Side-chain replacements in a minibinder against a Rhodococcus MarR regulator

The binder covers a mostly helical surface of a DNA-binding MarR family transcriptional regulator from Rhodococcus, along with a short loop between helices and part of the C-terminal tail. The surface mixes hydrophobic, polar and charged side chains. All complexes here are modeled, and all binding outcomes are predicted from them rather than measured.

Target sequence: MLNDGGGDDLDEWPTGRLLSTAARLVEQAWEQSLRRRGLTHAGVIALHAVAHAPLSQREMARACRVTDQTMSRTVDHLVRGGFVTRAVDPEDERRMRVEITPSGVDAYRRVIELERDDAPGGDSPVAVSDPATLRRLLLEIVRSHSTPRDSPGSTQDRESPPLHEM

Starting binder, 77 residues: SRLEELKNEFLGYDLDEYDEKSALKYLSLYYAFFDYFEELYDAGKLSDDEIEAYDDVFDENADVYFKVYGRYFLPSQ

In silico complex, binder last:
């Protein structure tokens, strides 16, 4: 019986500490689920880059903002997993392109379904006896700490760099 | 050099990967560092030894970069 998160009885933990710990454990479970499918975060992002059209490894590296070496290693891993192939470009036989396979499409799609916090089939890393109540309470917390509600279209929208703008 | 300053600012940043503002700052530091490296690389202004050294830094940090990027961008597209 190992329910120690720091030597303390979990029933005595404040709710905020339980929430933080649960979030980390869920993240770890999600990463383990990726590894069981033969994927890493790098692999998922690379699959995303080629989900709609083949790209060269250099184009993938640029789109993902990583070195050619990092992308080459990532693509090698995806090839060994059967998620992509390297193929001669049918319109220019001198170019090699990375193309997603049907297995790669399926793997990528399942990752997207796992990102949904209440995935069908009960495989969610947040599986609890009452998932609707959990979701409602988490939304209540998130909304209480989110962007001010009196500023529709406020500046917190996205300063995120887009994947393809490079 | 300016590239070394960008590297040290990136490597010195204390990332809280569960805080969105911290993660966005991390990514902005990464992009400032990576994009300037690519600019110098494309301009032929880096020696082979410098290229290898900076590639190693990026490669050692690639897993965390991909994890942070994936957490905040893939679901939202």
């Amino acid at each position: 019986m190992l329910n120690d998160g720091g030597g303390d009885d979990l029933d005595e933990w404040p709710t905020g500490r339980l929430l933080s710990t649960a979030a980390r454990l869920v993240e770890q479970a999600w990463e383990q689920s990726l590894r069981r499918r033969g994927l890493t975060h790098a692999g998922v992002i690379a699959l995303h880059a080629v989900a709609h059209a083949p790209l060269s490894q250099r184009e993938m590296a640029r789109a993902c903002r990583v070195t050619d070496q990092t992308m080459s290693r990532t693509v090698d891993h995806l090839v060994r997993g059967g998620f992509v192939t390297r193929a001669v470009d049918p319109e220019d036989e001198r170019r090699m392109r990375v193309e997603i396979t049907p297995s790669g499409v399926d793997a990528y799609r399942r990752v997207i379904e796992l990102e949904r916090d209440d995935a069908p089939g009960g495989d969610s890393p947040v599986a609890v006896s009452d998932p609707a109540t959990l979701r409602r309470l988490l939304l209540e917390i998130v909304r209480s700490h989110s962007t001010p509600r009196d500023s529709p279209g406020s500046t917190q929208d996205r300063e995120s760099p887009p994947l393809h703008e490079m | 050099s300016r590239l070394e300053e960008l590297k040290n600012e990136f490597l010195g940043y204390d990332l809280d990967e569960y805080d969105e503002k911290s993660a966005l700052k991390y990514l902005s530091l990464y992009y400032a560092f990576f994009d300037y490296f690519e600019e110098l690389y494309d301009a032929g202004k880096l020696s082979d030894d410098e290229i290898e050294a900076y590639d190693d830094v990026f490669d050692e940090n690639a897993d965390v970069y991909f994890k942070v990027y994936g957490r905040y961008f893939l679901p939202s597209q």

Each trial is compared with the template, the best design so far, which at first is the starting binder.

In trial 1, putting Phe34→Val and Asp55→Asn into the binder lowers predicted affinity. Phe34, on binder helix 2, lies against the target's loop residues Arg65 and Val66, whereas the smaller valine only grazes Arg65. Binder Tyr30 also loses its hydrogen bond to that arginine's backbone. On helix 3, position 55 moves from target Thr67 to Gln69, which gains a hydrogen bond from binder Asp59. Lost aromatic cover of the loop is a plausible cause, though neither replacement is tested alone.

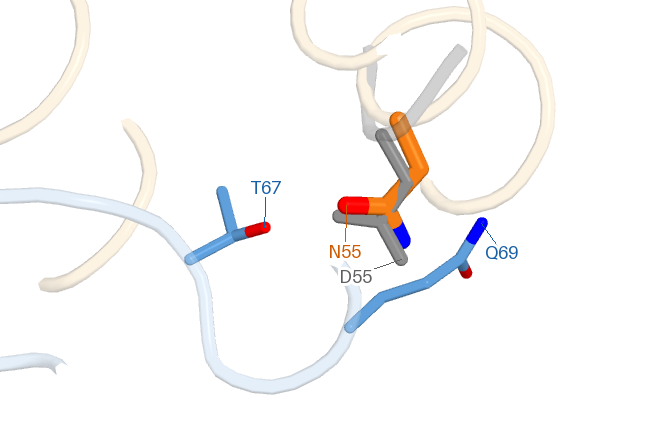
Asp55→Asn beside target Thr67 and Gln69, with the old side chain gray, the new one orange and target residues blue. In every panel, a dashed line is a polar contact in that particular model; only those that persist from model to model count as bonds in the text.

In trial 2, the predicted affinity of the Phe34→Asn, Lys67→Arg variant decreases. Asparagine makes only glancing contact with the target loop. On helix 3, Arg67 stays against target His41 but lacks the lysine's salt bridge to target Glu31. The shared feature with trial 1 suggests that the ring at position 34 matters.

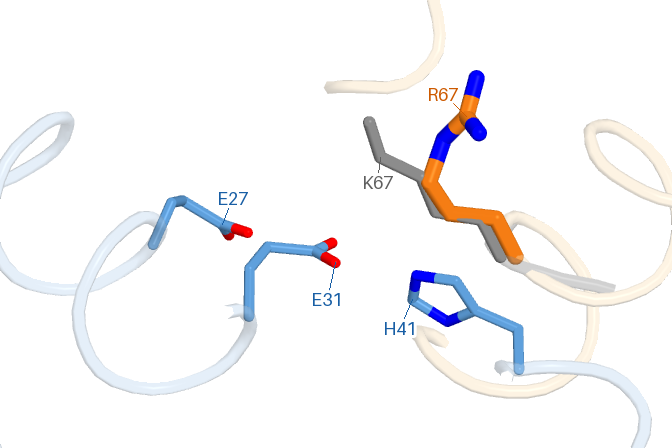
Lys67→Arg with target Glu27, Glu31 and His41.

In trial 3, the Leu24→Tyr and Phe58→Tyr replacements seem to hurt modeled binding. Leu24, on helix 2, has no steady target contact, and tyrosine there just brushes Glu159 and Ser160 of the target's tail. Either ring at position 58, on helix 3, rests against target Thr67. These contacts do not explain the decline.

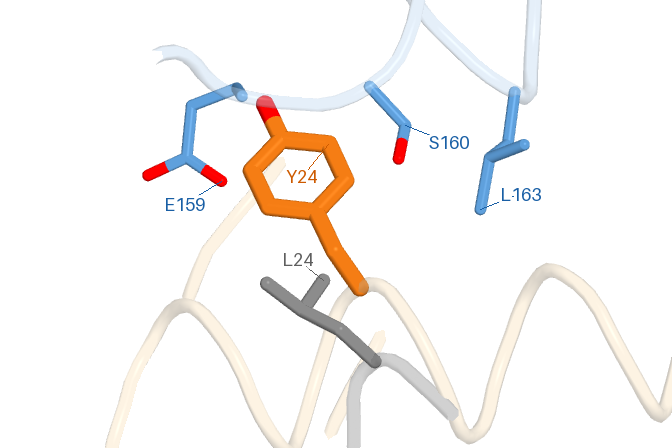
Leu24→Tyr with target Glu159, Ser160 and Leu163.

With Gln77→His in trial 4, the binder is predicted to bind about as tightly. Its terminal loop residue gives up a faint contact with target His48, apparently at little cost. The template stays unchanged.

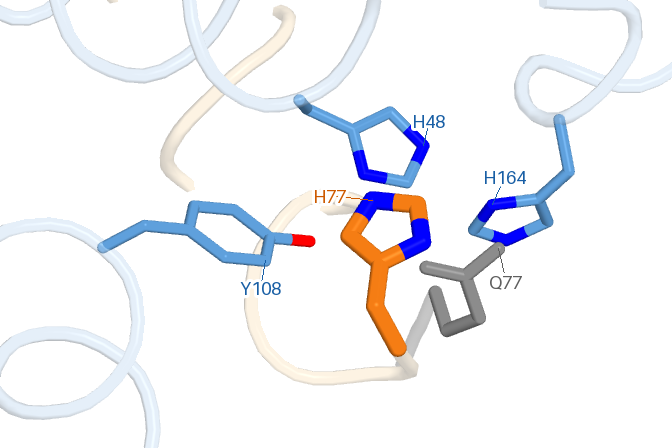
Gln77→His with target His48, Tyr108 and His164, the old binder laid onto the new pose.

For Ala62→Glu in trial 5, the computed change in binding is negligible. Alanine on helix 3 scarcely reaches target Thr70, while glutamate hydrogen-bonds to it and forms a salt bridge with target Arg73. The cost of desolvating and ordering a flexible, charged side chain may cancel those gains. The replacement is not kept.

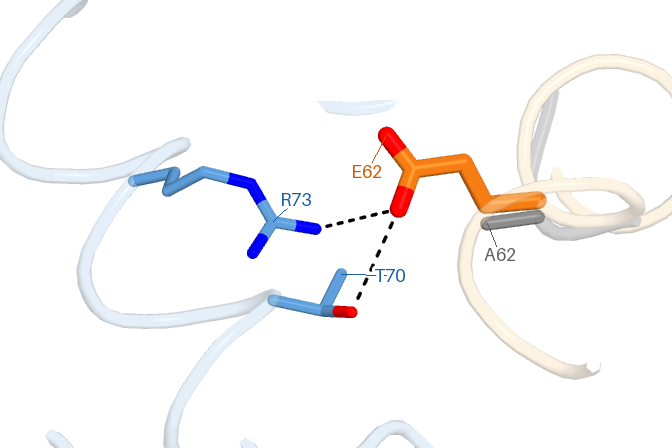
Ala62→Glu with target Thr70 and Arg73.

In trial 6, putting Tyr30→Phe and Phe66→Asp into the binder makes predicted affinity fall sharply. The variant cannot be placed reliably on the target, so only the old contacts are available. Tyr30, on helix 2, lies against target Arg65 and hydrogen-bonds to its backbone, a bond that a phenylalanine side chain cannot make. Phe66, on helix 3, nestles among target His41, Ala42, Ile45, Val66 and Thr70, a largely nonpolar site where burying a carboxylate should be costly. Either replacement, or both, could be responsible.

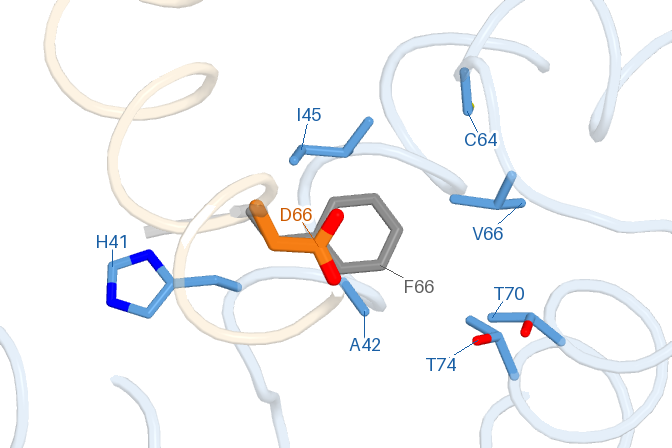
Phe66→Asp with target His41, Ala42, Ile45, Cys64, Val66, Thr70 and Thr74.

In trial 7, the Asp35→Gln, Lys67→Asn variant roughly maintains its predicted affinity. Position 35, on helix 2, loses its salt bridge to target Arg65, and position 67 trades its bridge to target Glu31 for a hydrogen bond to His41. The pose shifts, and binder Phe66 loses contact with that histidine. Both bridges seem dispensable in this combination, but the template is retained.

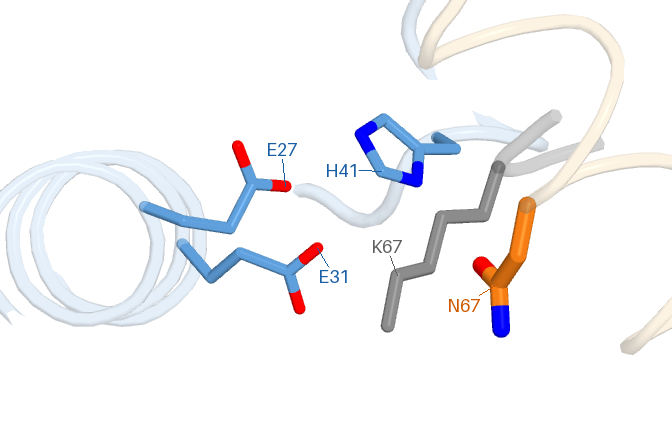
Lys67→Asn with target Glu27, Glu31 and His41.

In trial 8, the Asp55→Glu replacement seems to help modeled binding. Both acids lie against target Thr67, but binder Asp59, one helical turn away, now presses against that threonine as well as hydrogen-bonding to it. The extra methylene may let this stretch of helix 3 settle more snugly on the loop. This variant becomes the template.

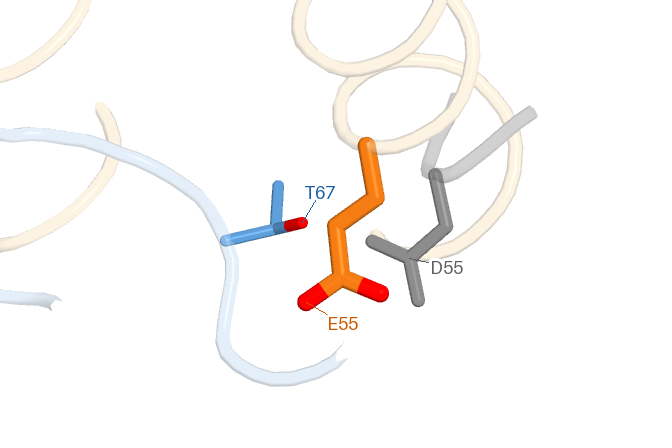
Asp55→Glu with target Thr67.

With Phe73→Tyr and Gln77→His in trial 9, the binder is expected to bind about as tightly as the template. Neither ring at position 73, on helix 3, makes steady target contact in this comparison. Gln77 in the current template meets target His48 and hydrogen-bonds to target His164, whereas histidine only skims target Trp30 and Glu115. The binder's terminus again seems to matter little, and neither replacement is kept.

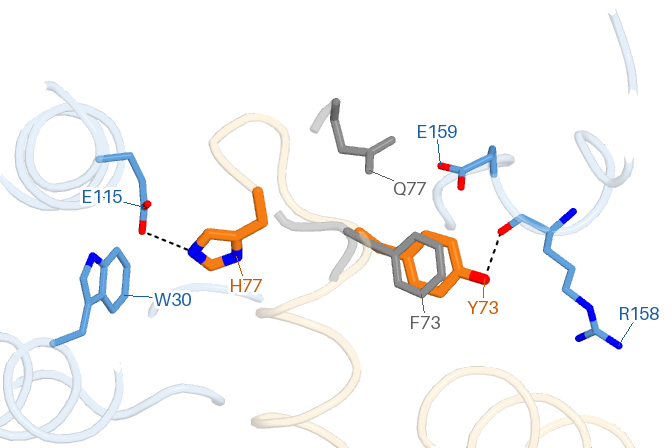
Gln77→His and Phe73→Tyr with target Trp30, Glu115, Arg158 and Glu159, the old binder laid onto the new pose.

For Asp59→Thr and Ala62→Ser in trial 10, the computed change in binding is a decrease. Asp59 hydrogen-bonds to target Thr67 and Thr70, while threonine merely grazes target Thr70 and Arg73. Ser62 remains as marginal as alanine, and a new contact between binder Phe34 and target Thr67 does not compensate. Losing the carboxylate, a good acceptor for threonine hydroxyls, is the likelier cause.

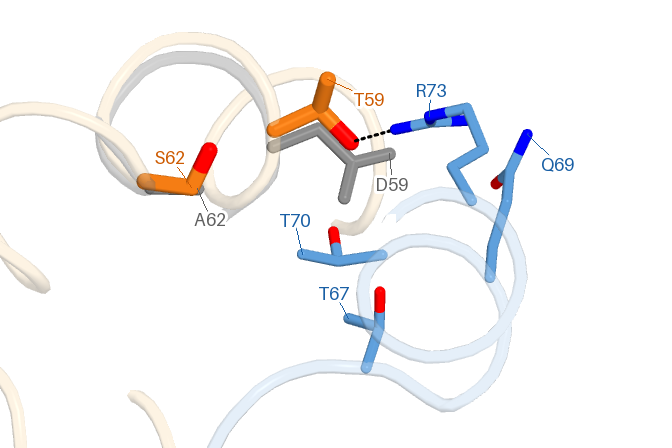
Asp59→Thr and Ala62→Ser with target Thr67, Gln69, Thr70 and Arg73.

In trial 11, when Tyr41→Lys and Phe66→Gln go into the binder, predicted affinity holds about level. Binder position 41, on helix 2, loses a slight contact with target Arg58, and neighboring Asp42 loses its salt bridge to that arginine. Gln66 keeps contact with target Ala42, Ile45 and Val66 but not His41 or Thr70. New contacts from binder Leu24 to target Ser160 and binder Tyr65 to target Arg65 may offset the losses. Position 66 apparently tolerates a neutral polar side chain, though the template does not change.

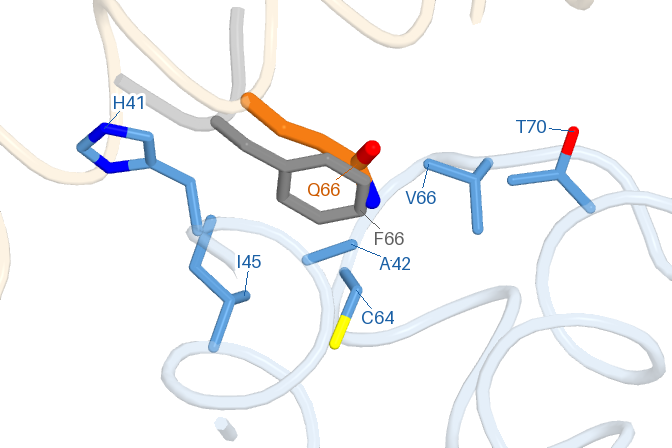
Phe66→Gln with target His41, Ala42, Ile45, Cys64, Val66 and Thr70.

In trial 12, the predicted affinity of the Asp35→Tyr, Asp59→His variant decreases greatly, and modeling yields no trustworthy complex. Rings replace both the acid that pairs with target Arg65 and the acid that bonds to target Thr67 and Thr70. Trials 7 and 10 point toward Asp59 as the costlier loss, but a bulky tyrosine at position 35 could also interfere.

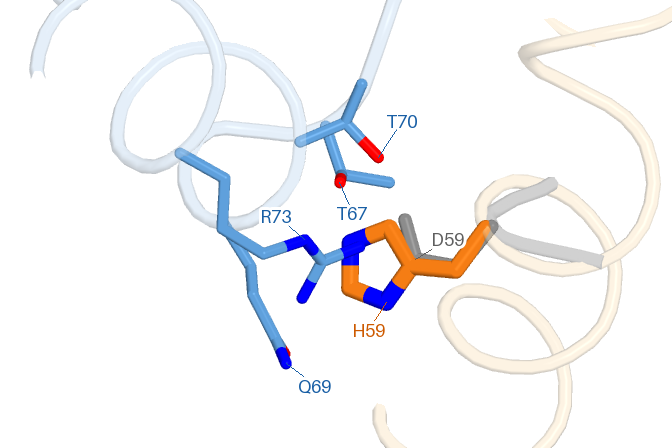
Asp59→His with target Thr67, Gln69, Thr70 and Arg73, the variant laid onto the earlier design's pose.

In trial 13, the Arg71→Phe and Leu74→Phe replacements seem to do little to modeled binding. Both sit late in helix 3. Position 71 gives up a salt bridge to target Glu27 and finds no steady partner. Position 74 keeps target Val44 and exchanges Ile45 for Tyr108 and Ile112. The effects may be small or may cancel, and neither replacement is carried forward.

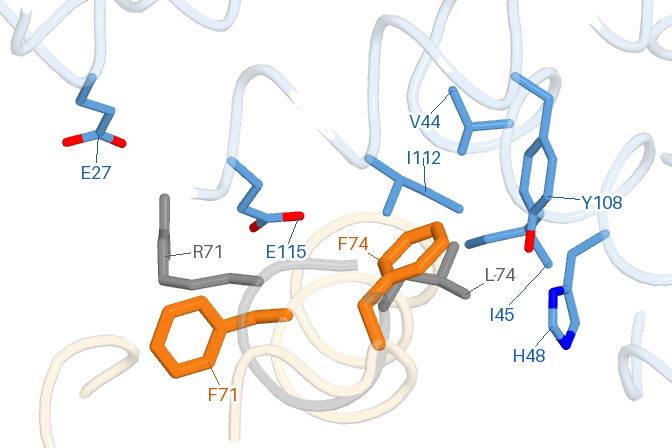
Leu74→Phe and Arg71→Phe with target Glu27, Val44, Ile45, His48, Tyr108, Ile112 and Glu115.

With Phe66→His and Gly70→Phe in trial 14, the binder is predicted to bind more tightly. His66 preserves the old ring's contacts except that with target Thr70. Gly70, on helix 3, hardly reaches target Ile45, but phenylalanine spans target His41, Val44, Val111 and Glu115. The backbone of binder Pro75 also gains a hydrogen bond to target Arg116. Covering that partly hydrophobic patch probably drives the gain, although no variant isolates it. Both replacements join Glu55 in the template.

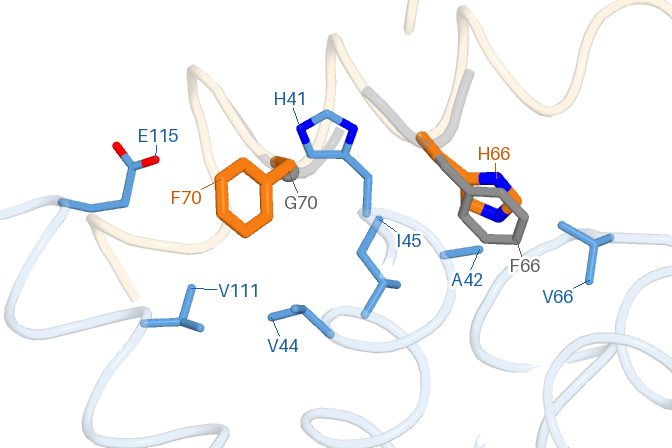
Phe66→His and Gly70→Phe with target His41, Ala42, Val44, Ile45, Val66, Val111 and Glu115.

For Tyr30→Trp and Phe73→Ile in trial 15, the computed change in binding is an increase. Tryptophan, also a hydrogen-bond donor, keeps the bond to the backbone of target Arg65 but not the tyrosine's close packing. Ile73 drops the contact that Phe73 makes with target Ser160 in this template, and binder Pro75 loses its contacts with target Glu115 and Arg116. The contacts leave the improvement unexplained. Both replacements are kept.

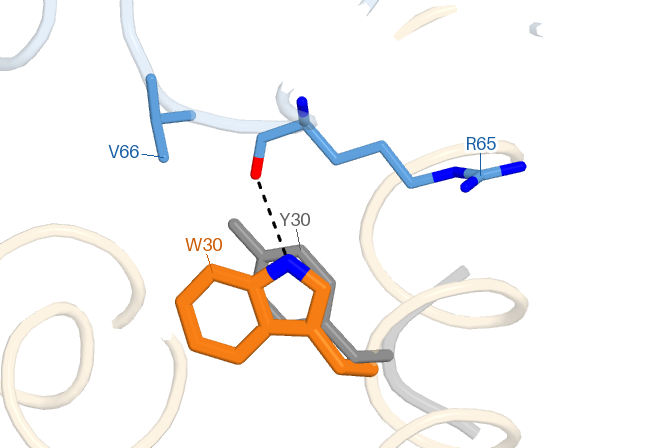
Tyr30→Trp with target Arg65 and Val66.

The best design overall carries Tyr30→Trp, Asp55→Glu, Phe66→His, Gly70→Phe and Phe73→Ile. Its predicted binding is far better than the starting binder's, and its interface is modeled with confidence.

Final sequence: SRLEELKNEFLGYDLDEYDEKSALKYLSLWYAFFDYFEELYDAGKLSDDEIEAYEDVFDENADVYHKVYFRYILPSQ

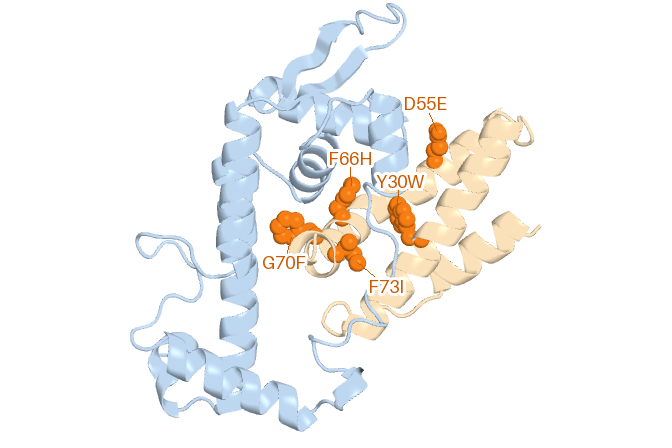
The whole final complex, with the target pale blue, the binder pale orange and side chains that differ from the start as orange spheres.

The predictions favor a binder that grips the target's Arg65 to Thr67 loop with helices 2 and 3. On helix 2, that means phenylalanine at 34 and an aromatic hydrogen-bond donor at 30, with tryptophan faring best alongside Ile73. On helix 3, it means glutamate at 55, phenylalanine at 58 and aspartate at 59, facing target Thr67 and, for the aspartate, Thr70. Over the target helix bearing His41 and Ile45, they favor an uncharged side chain at binder position 66 and a large hydrophobic ring at 70, best seen in the histidine and phenylalanine pair.

Binder positions 62 and 77 offer little predicted gain, and the salt bridges from 35, 67 and 71 appear expendable in some combinations. The choices to avoid, all inferred from paired replacements, are smaller side chains at 34, loss of the acid at 59, tyrosines at both 24 and 58, and an acid at 66 combined with loss of the donor at 30.